Researcher: The target is a CdiI immunity protein domain-containing protein from Arthrobacter, possibly just one domain of it: MQFETAYTAMTTSFLTLREVHLHYLNSGGSFDELEVDAYLHGLAPLPREERNCLAQALNELLDDLLAAGLPACAARATYSGSFPADGDQGVGRVDATVAGGTVLG

The starting binder is a nanobody: QVQLQESGGGLVQAGGSLRLSCAASGTTFIFDAMGWYRQAPGKERELVAGIISDGITIYADSVKSRFTISRDNAKNTVYLQMNSLKPEDTAVYYCAAFNFDDPDLSYWGQGTQVTVSS

Co-folded model of the target and the binder:
Amino acid sequence: MQFETAYTAMTTSFLTLREVHLHYLNSGGSFDELEVDAYLHGLAPLPREERNCLAQALNELLDDLLAAGLPACAARATYSGSFPADGDQGVGRVDATVAGGTVLG
Amino acid sequence: QVQLQESGGGLVQAGGSLRLSCAASGTTFIFDAMGWYRQAPGKERELVAGIISDGITIYADSVKSRFTISRDNAKNTVYLQMNSLKPEDTAVYYCAAFNFDDPDLSYWGQGTQVTVSS
Repeated sequence: MQFETAYTAMTTSFLTLREVHLHYLNSGGSFDELEVDAYLHGLAPLPREERNCLAQALNELLDDLLAAGLPACAARATYSGSFPADGDQGVGRVDATVAGGTVLG
Repeated sequence: QVQLQESGGGLVQAGGSLRLSCAASGTTFIFDAMGWYRQAPGKERELVAGIISDGITIYADSVKSRFTISRDNAKNTVYLQMNSLKPEDTAVYYCAAFNFDDPDLSYWGQGTQVTVSS
């Protein structure tokens, strides 16, 4: 599960939720600390772009730790679907399906 | 087709209680996660409470100790017990559900109005 790889990367590297959330915001994330915390525990979804933004932010923090000679998780946070940085257009994206409500995301 | 239907909203005086229910129909599988969100006029939607199938929960700080989320997997239903209600709890409350293996697919109810008068 994508959220589990992000959670493991954060906790195994002793990164705090606050540090991760700040970098996620600086990287273009738009969800607050509570919603990110809920996502990392499997309690709430995030849109694909937000999940990938969080994974990227975590992996950058892992790289910073490694460059500084500090302990960091050996495994990286994982991504879902086509990431826009791959230069790929129209690959494998699936829009969320709404049942009786508004799509947010 | 999967549908979520909220019920139990209404008008209540401050300090009162309401119990919201959200029943899933059109499926026999049990969602990995279910939760309650709310949106007040002129504000963004916010997470109120979430629960996963094994019973682990999360709450917004503004509702902690006053609200209790629970689920009945046999009825495919999630509940929100709201005690000590305040005027700032006034909002449309939405039920949501999803599965871990398809996180791009989430299901949402139509919403139920909760109004807390002072």

How does it sit?

Modeller: The structures and binding changes here are all computed, and none is confirmed by measurement. Numbering runs sequentially along each chain, not by an antibody scheme.

Binder residues A33, I52, I58 and F98, drawn from all three CDR loops, gather around L43 in a target loop. In CDR3, F100 meets the target's N-terminus, P103 rests on target R51, D104 forms salt bridges with the target's helical R48 and R51, and Y107 touches target A99. From the framework, L47 contacts target L34, and R45 contacts target L104.

Researcher: Y107I replaces the ring on target A99 with a branched side chain. Does the variant retain less affinity than the starting baseline?

Modeller: Yes, it is predicted to retain less. No reliable pose emerges, so the contacts don't explain why.

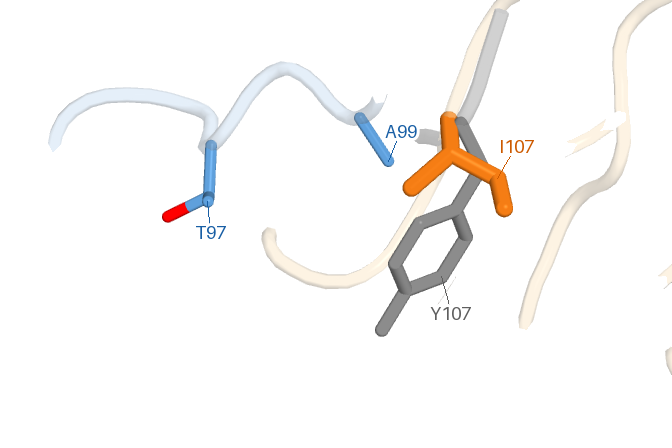
Y107I is overlaid on the earlier pose near target T97 and A99, with the old side chain gray, the new one orange and target residues blue. Only one of the repeated predictions is pictured each time, with dashes for its possible hydrogen bonds; a bond that most other predictions lack is treated as absent in the text.

Researcher: D104M removes the charge paired with target R48 and R51. Keep or toss?

Modeller: Toss; predicted binding worsens. The binder's placement becomes uncertain, plausibly because neutral methionine cannot form salt bridges with the arginines.

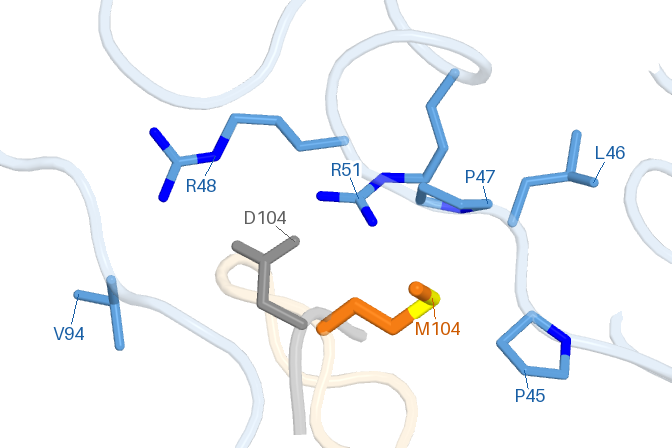
D104M is overlaid on the earlier pose near target P45, R48 and R51.

Researcher: In CDR2, I58 lies against target L34, D37, A38 and L43. Could I58Y boost binding?

Modeller: No, it is expected to reduce binding. There is no dependable pose, but tyrosine may be too large for this spot between helix and loop.

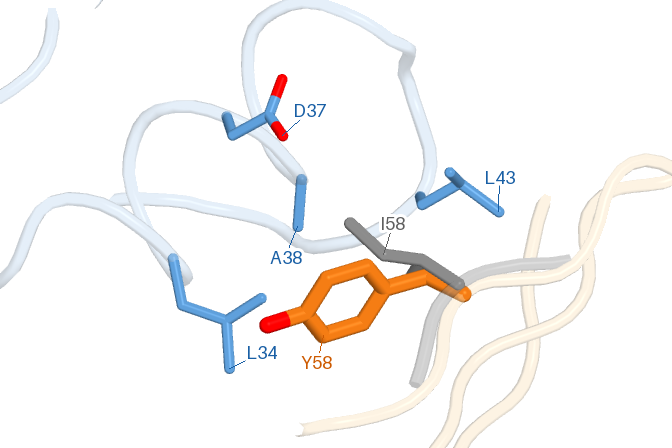
I58Y is overlaid on the earlier pose among target L34, D37, A38 and L43.

Researcher: Y107M puts a flexible chain where the ring meets target A99. Does it retain less affinity?

Modeller: Yes, computed affinity falls, again without a settled pose. Neither nonaromatic swap substitutes for tyrosine, so its ring or hydroxyl may matter. The starting design remains the baseline.

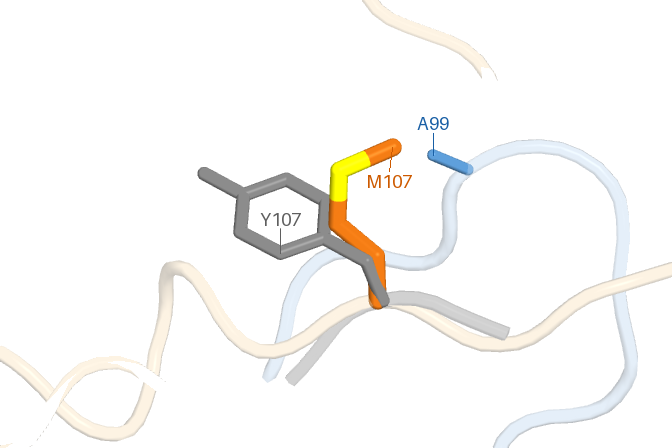
Y107M is overlaid on the earlier pose beside target A99.

Researcher: In CDR3, S106 only grazes target P45 and T97. Keep or toss S106T?

Modeller: Keep; predicted binding improves, making this the baseline. The pose shifts, and threonine just brushes target P45. Its extra methyl might influence the shape of CDR3, but so light a contact doesn't explain the gain.

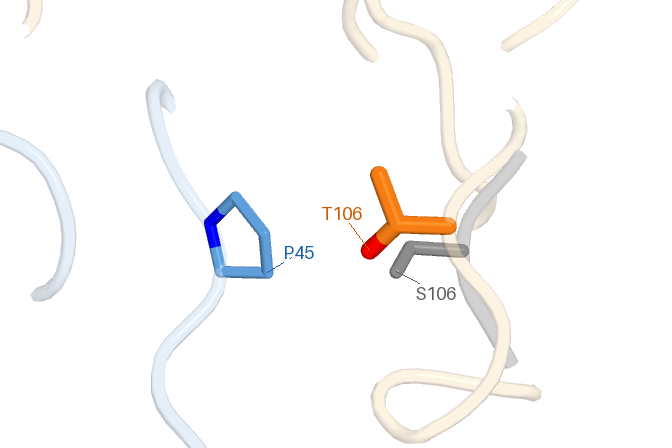
S106T is shown beside target P45.

Researcher: Binder D104 now pairs with target R51 alone. Could D104A strengthen binding?

Modeller: No, modelled binding becomes far weaker, with no clear placement. Alanine lacks the carboxylate, suggesting that the remaining salt bridge matters.

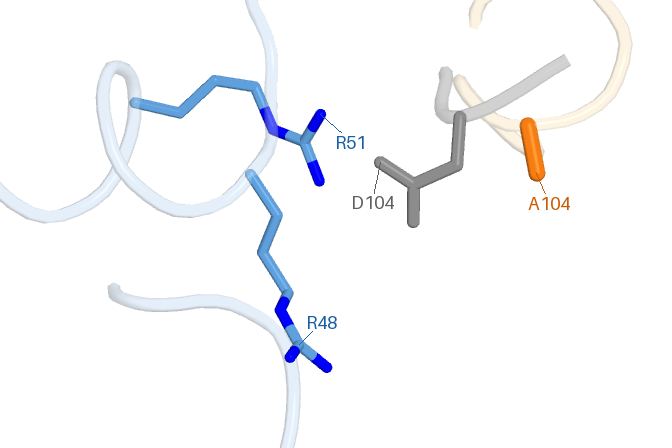
D104A is overlaid on the earlier pose near target R48 and R51.

Researcher: D104G removes the side chain facing target R51 altogether. Is affinity lower than the baseline's?

Modeller: Yes, far lower in the prediction, and the pose is unresolved. Glycine may loosen the loop, but lost charge is the common thread with alanine and methionine.

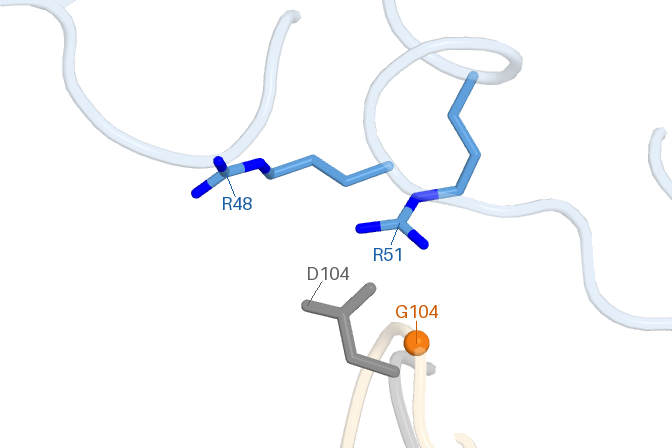
D104G is overlaid on the earlier pose near target R48 and R51.

Researcher: In CDR3, F98 covers target L43, A44 and P45. Keep or toss F98R?

Modeller: Toss; predicted binding worsens sharply, and no trustworthy pose remains. Those target side chains are nonpolar, so they probably suit a phenyl ring much better than a charge that is costly to bury.

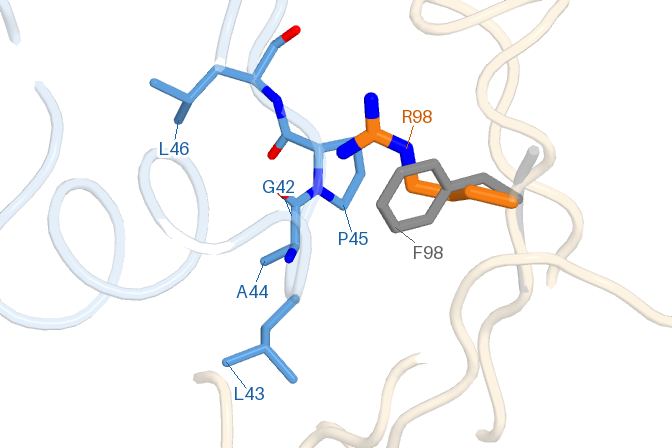
F98R is overlaid on the earlier pose along target G42 through L46.

Researcher: Binder F100 rests on target M1, F3 and G42. Could adding a hydroxyl with F100Y boost binding?

Modeller: Yes, a large boost is predicted, and this becomes the baseline. Tyrosine keeps those contacts and hydrogen-bonds to the backbone of target G42. Elsewhere, binder L47 gains contact with target E35, and the backbone of binder P103 hydrogen-bonds to target R51. The likely advantage is a polar anchor added without sacrificing the ring's packing.

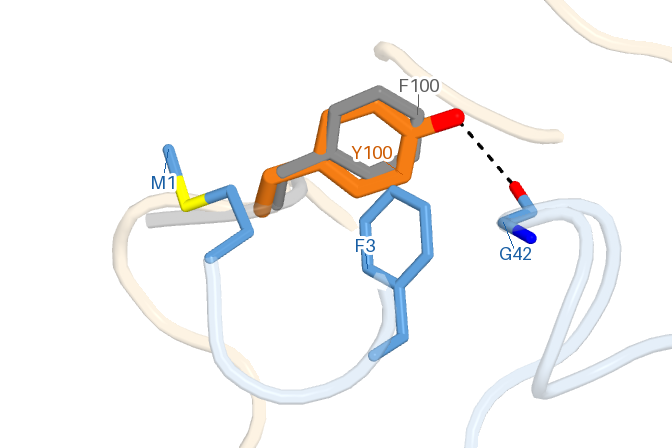
F100Y is shown with target M1, F3 and G42.

Researcher: In CDR1, A33G removes the methyl touching target L43. Does the variant retain less affinity?

Modeller: No, computed affinity is about the same, and the baseline keeps alanine. Glycine makes no consistent target contact, while binder I56 now reaches target L43, perhaps compensating.

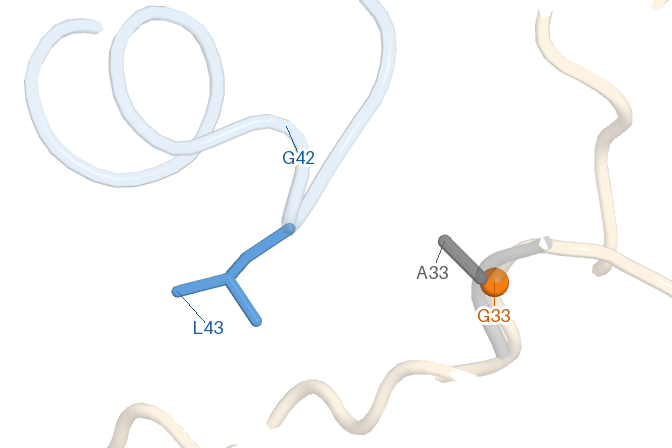
A33G is shown near target G42 and L43.

Researcher: In CDR3, D101 hardly reaches target M1. Keep or toss D101M?

Modeller: Either; predicted binding is essentially unaffected, so the baseline stands. Methionine does settle against target M1, but contact with a potentially mobile chain end may be worth little.

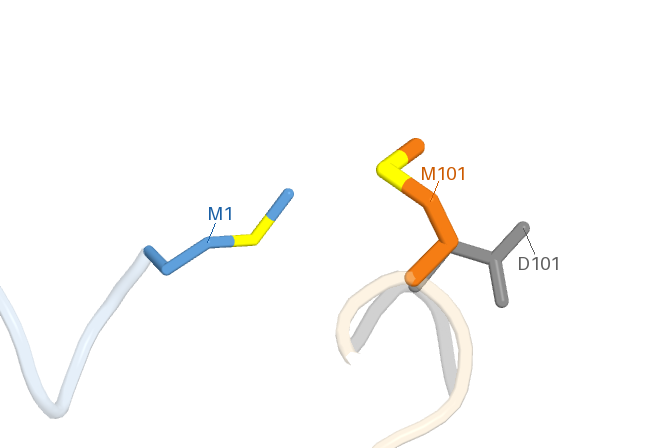
D101M is shown beside target M1.

Researcher: Binder T106 now sits against target P45. Could T106V, exchanging its hydroxyl for a methyl, improve binding?

Modeller: No, binding is expected to stay roughly level, and threonine stays. Valine keeps the contact, suggesting that either similarly shaped side chain serves. The backbone hydrogen bond from binder P103 to target R51 disappears without evident net cost.

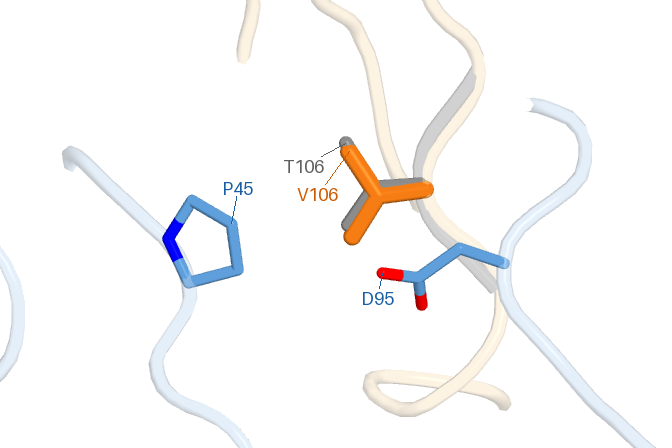
T106V is shown near target P45 and D95, with the old binder laid onto the new pose.

Researcher: In CDR2, I52 leans on target L43. Does I52R leave less affinity?

Modeller: No, it is predicted to hold more, and it joins the baseline. Arginine lies against target G42 and L43 and hydrogen-bonds to the backbone of target H41. Its hydrocarbon stem probably preserves the packing while its polar tip makes a bond isoleucine cannot.

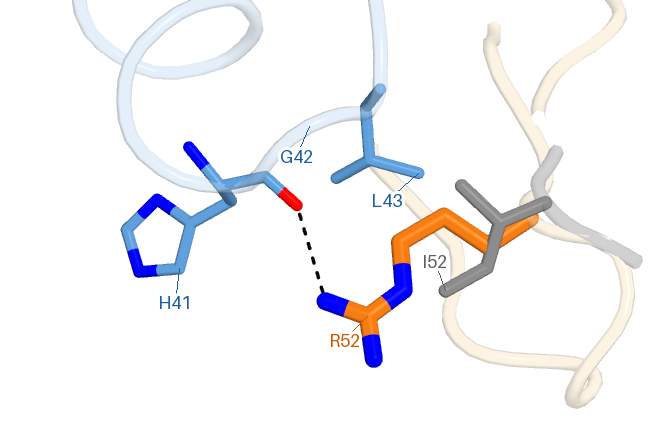
I52R is shown with target H41, G42 and L43.

Researcher: Also in CDR2, T57 skims target L43. Keep or toss T57S?

Modeller: Either; modelled binding is about unchanged, and the baseline retains threonine. Serine touches target L43 just as lightly, so the methyl seems to contribute little.

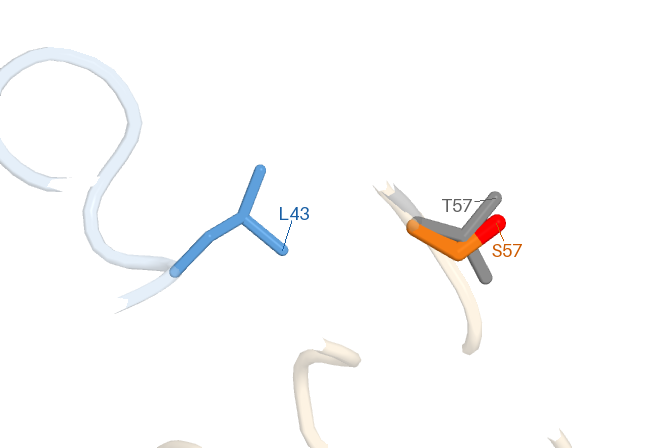
T57S is shown near target L43, with the old binder laid onto the new pose.

Researcher: In this baseline, binder D104 bridges to both target R48 and R51. Could D104Y boost binding?

Modeller: No, a large drop is predicted. Tyrosine rests against target R51 without either salt bridge, the pose shifts, and binder P103 loses its contact with that arginine. Aromatic bulk apparently cannot replace the negative charge.

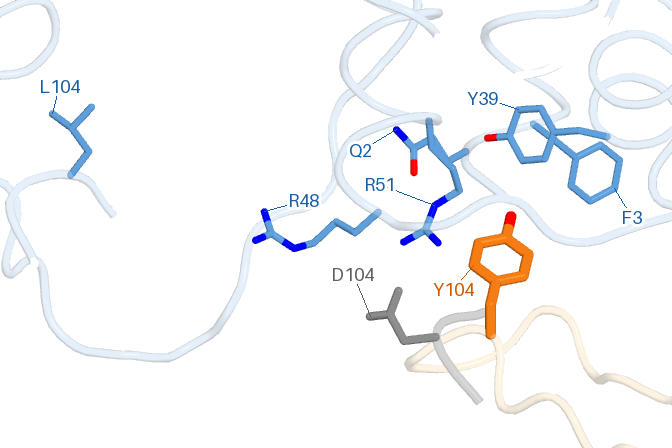
D104Y is shown with target residues including F3, Y39, R48 and R51.

Researcher: Binder Y100 contacts target M1, F3 and G42 and bonds to that glycine's backbone. Does Y100S retain less affinity?

Modeller: Yes, the prediction is that it retains less. Serine still touches target M1 and F3 but loses G42, probably because its hydroxyl cannot reach as far. Binder D101 gains contact with target M1, while binder D104 loses its salt bridge to target R48, which may add to the cost.

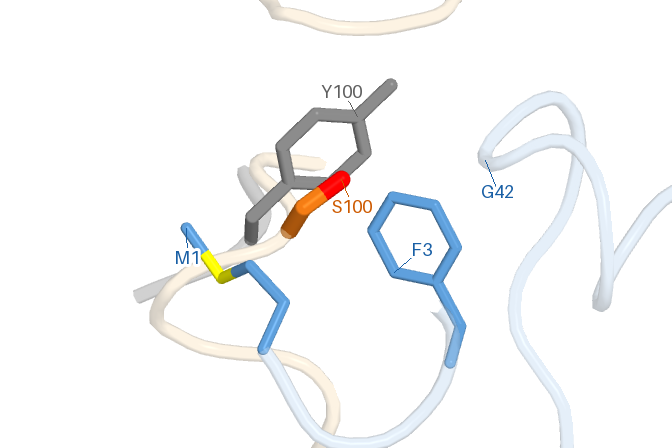
Y100S is shown with target M1, F3 and G42.

Researcher: A33W puts a double ring where the binder's methyl meets target L43. Keep or toss?

Modeller: Toss; computed binding is far worse. Tryptophan spreads over target L43, A44 and P45 and hydrogen-bonds to the backbone of that leucine, which binder I56 also now touches. However, binder I58 loses target D37, binder F98 loses target L43, and binder T106 loses target P45. The ring seems to win its contacts by crowding out its neighbours.

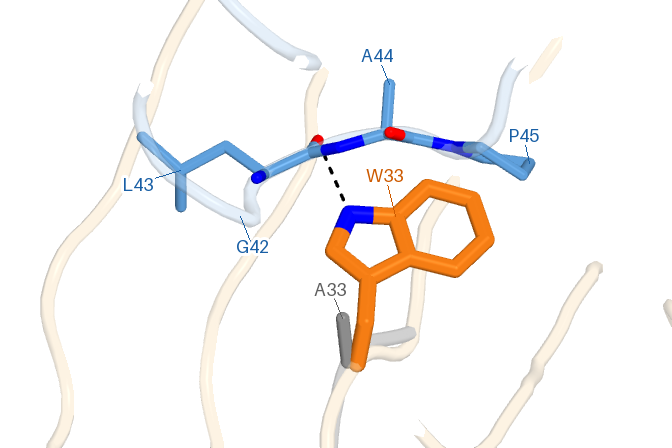
A33W is shown along target G42 through P45, with the old binder laid onto the new pose.

Researcher: Which design comes out best overall?

Modeller: The one carrying S106T, F100Y and I52R. Its interface is confidently modelled, and it is predicted to bind far better than the start.

Its sequence is: QVQLQESGGGLVQAGGSLRLSCAASGTTFIFDAMGWYRQAPGKERELVAGIRSDGITIYADSVKSRFTISRDNAKNTVYLQMNSLKPEDTAVYYCAAFNYDDPDLTYWGQGTQVTVSS

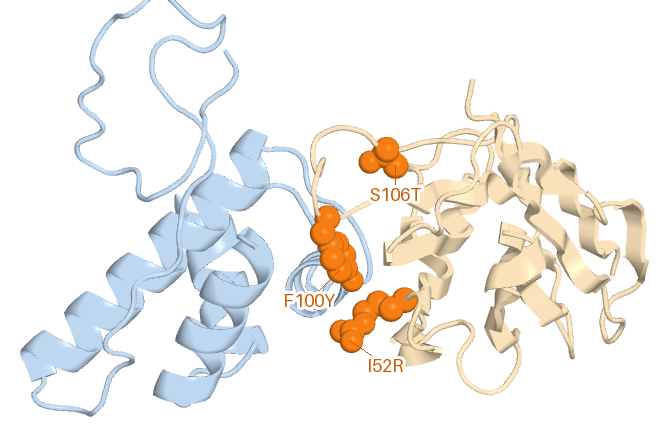
The whole final complex is shown with the target pale blue, the binder pale orange and the side chains changed by I52R, F100Y and S106T as orange spheres.

Researcher: What does this target want from a binder?

Modeller: The predictions favor nonpolar packing around the target's L43 to P45 loop, with hydrogen bonds to the backbone beside it. On the binder, that means phenylalanine at 98 and isoleucine at 58 for packing, plus tyrosine at 100 and arginine at 52, which pack while bonding to target G42 and H41, respectively. They also favor aspartate at binder 104, facing target R48 and R51, a small branched residue such as threonine or valine at binder 106, and alanine or glycine at binder 33. The swaps at binder 57 and 101 make little difference.

They disfavor removing the binder's charge at 104, putting arginine at 98, shortening 100 to serine, or placing large rings at 33 or 58. Tyrosine is also preferred at binder 107, although it lies outside the final interface's main contacts. Above all, they favor new contacts that leave the central packing and salt bridges intact.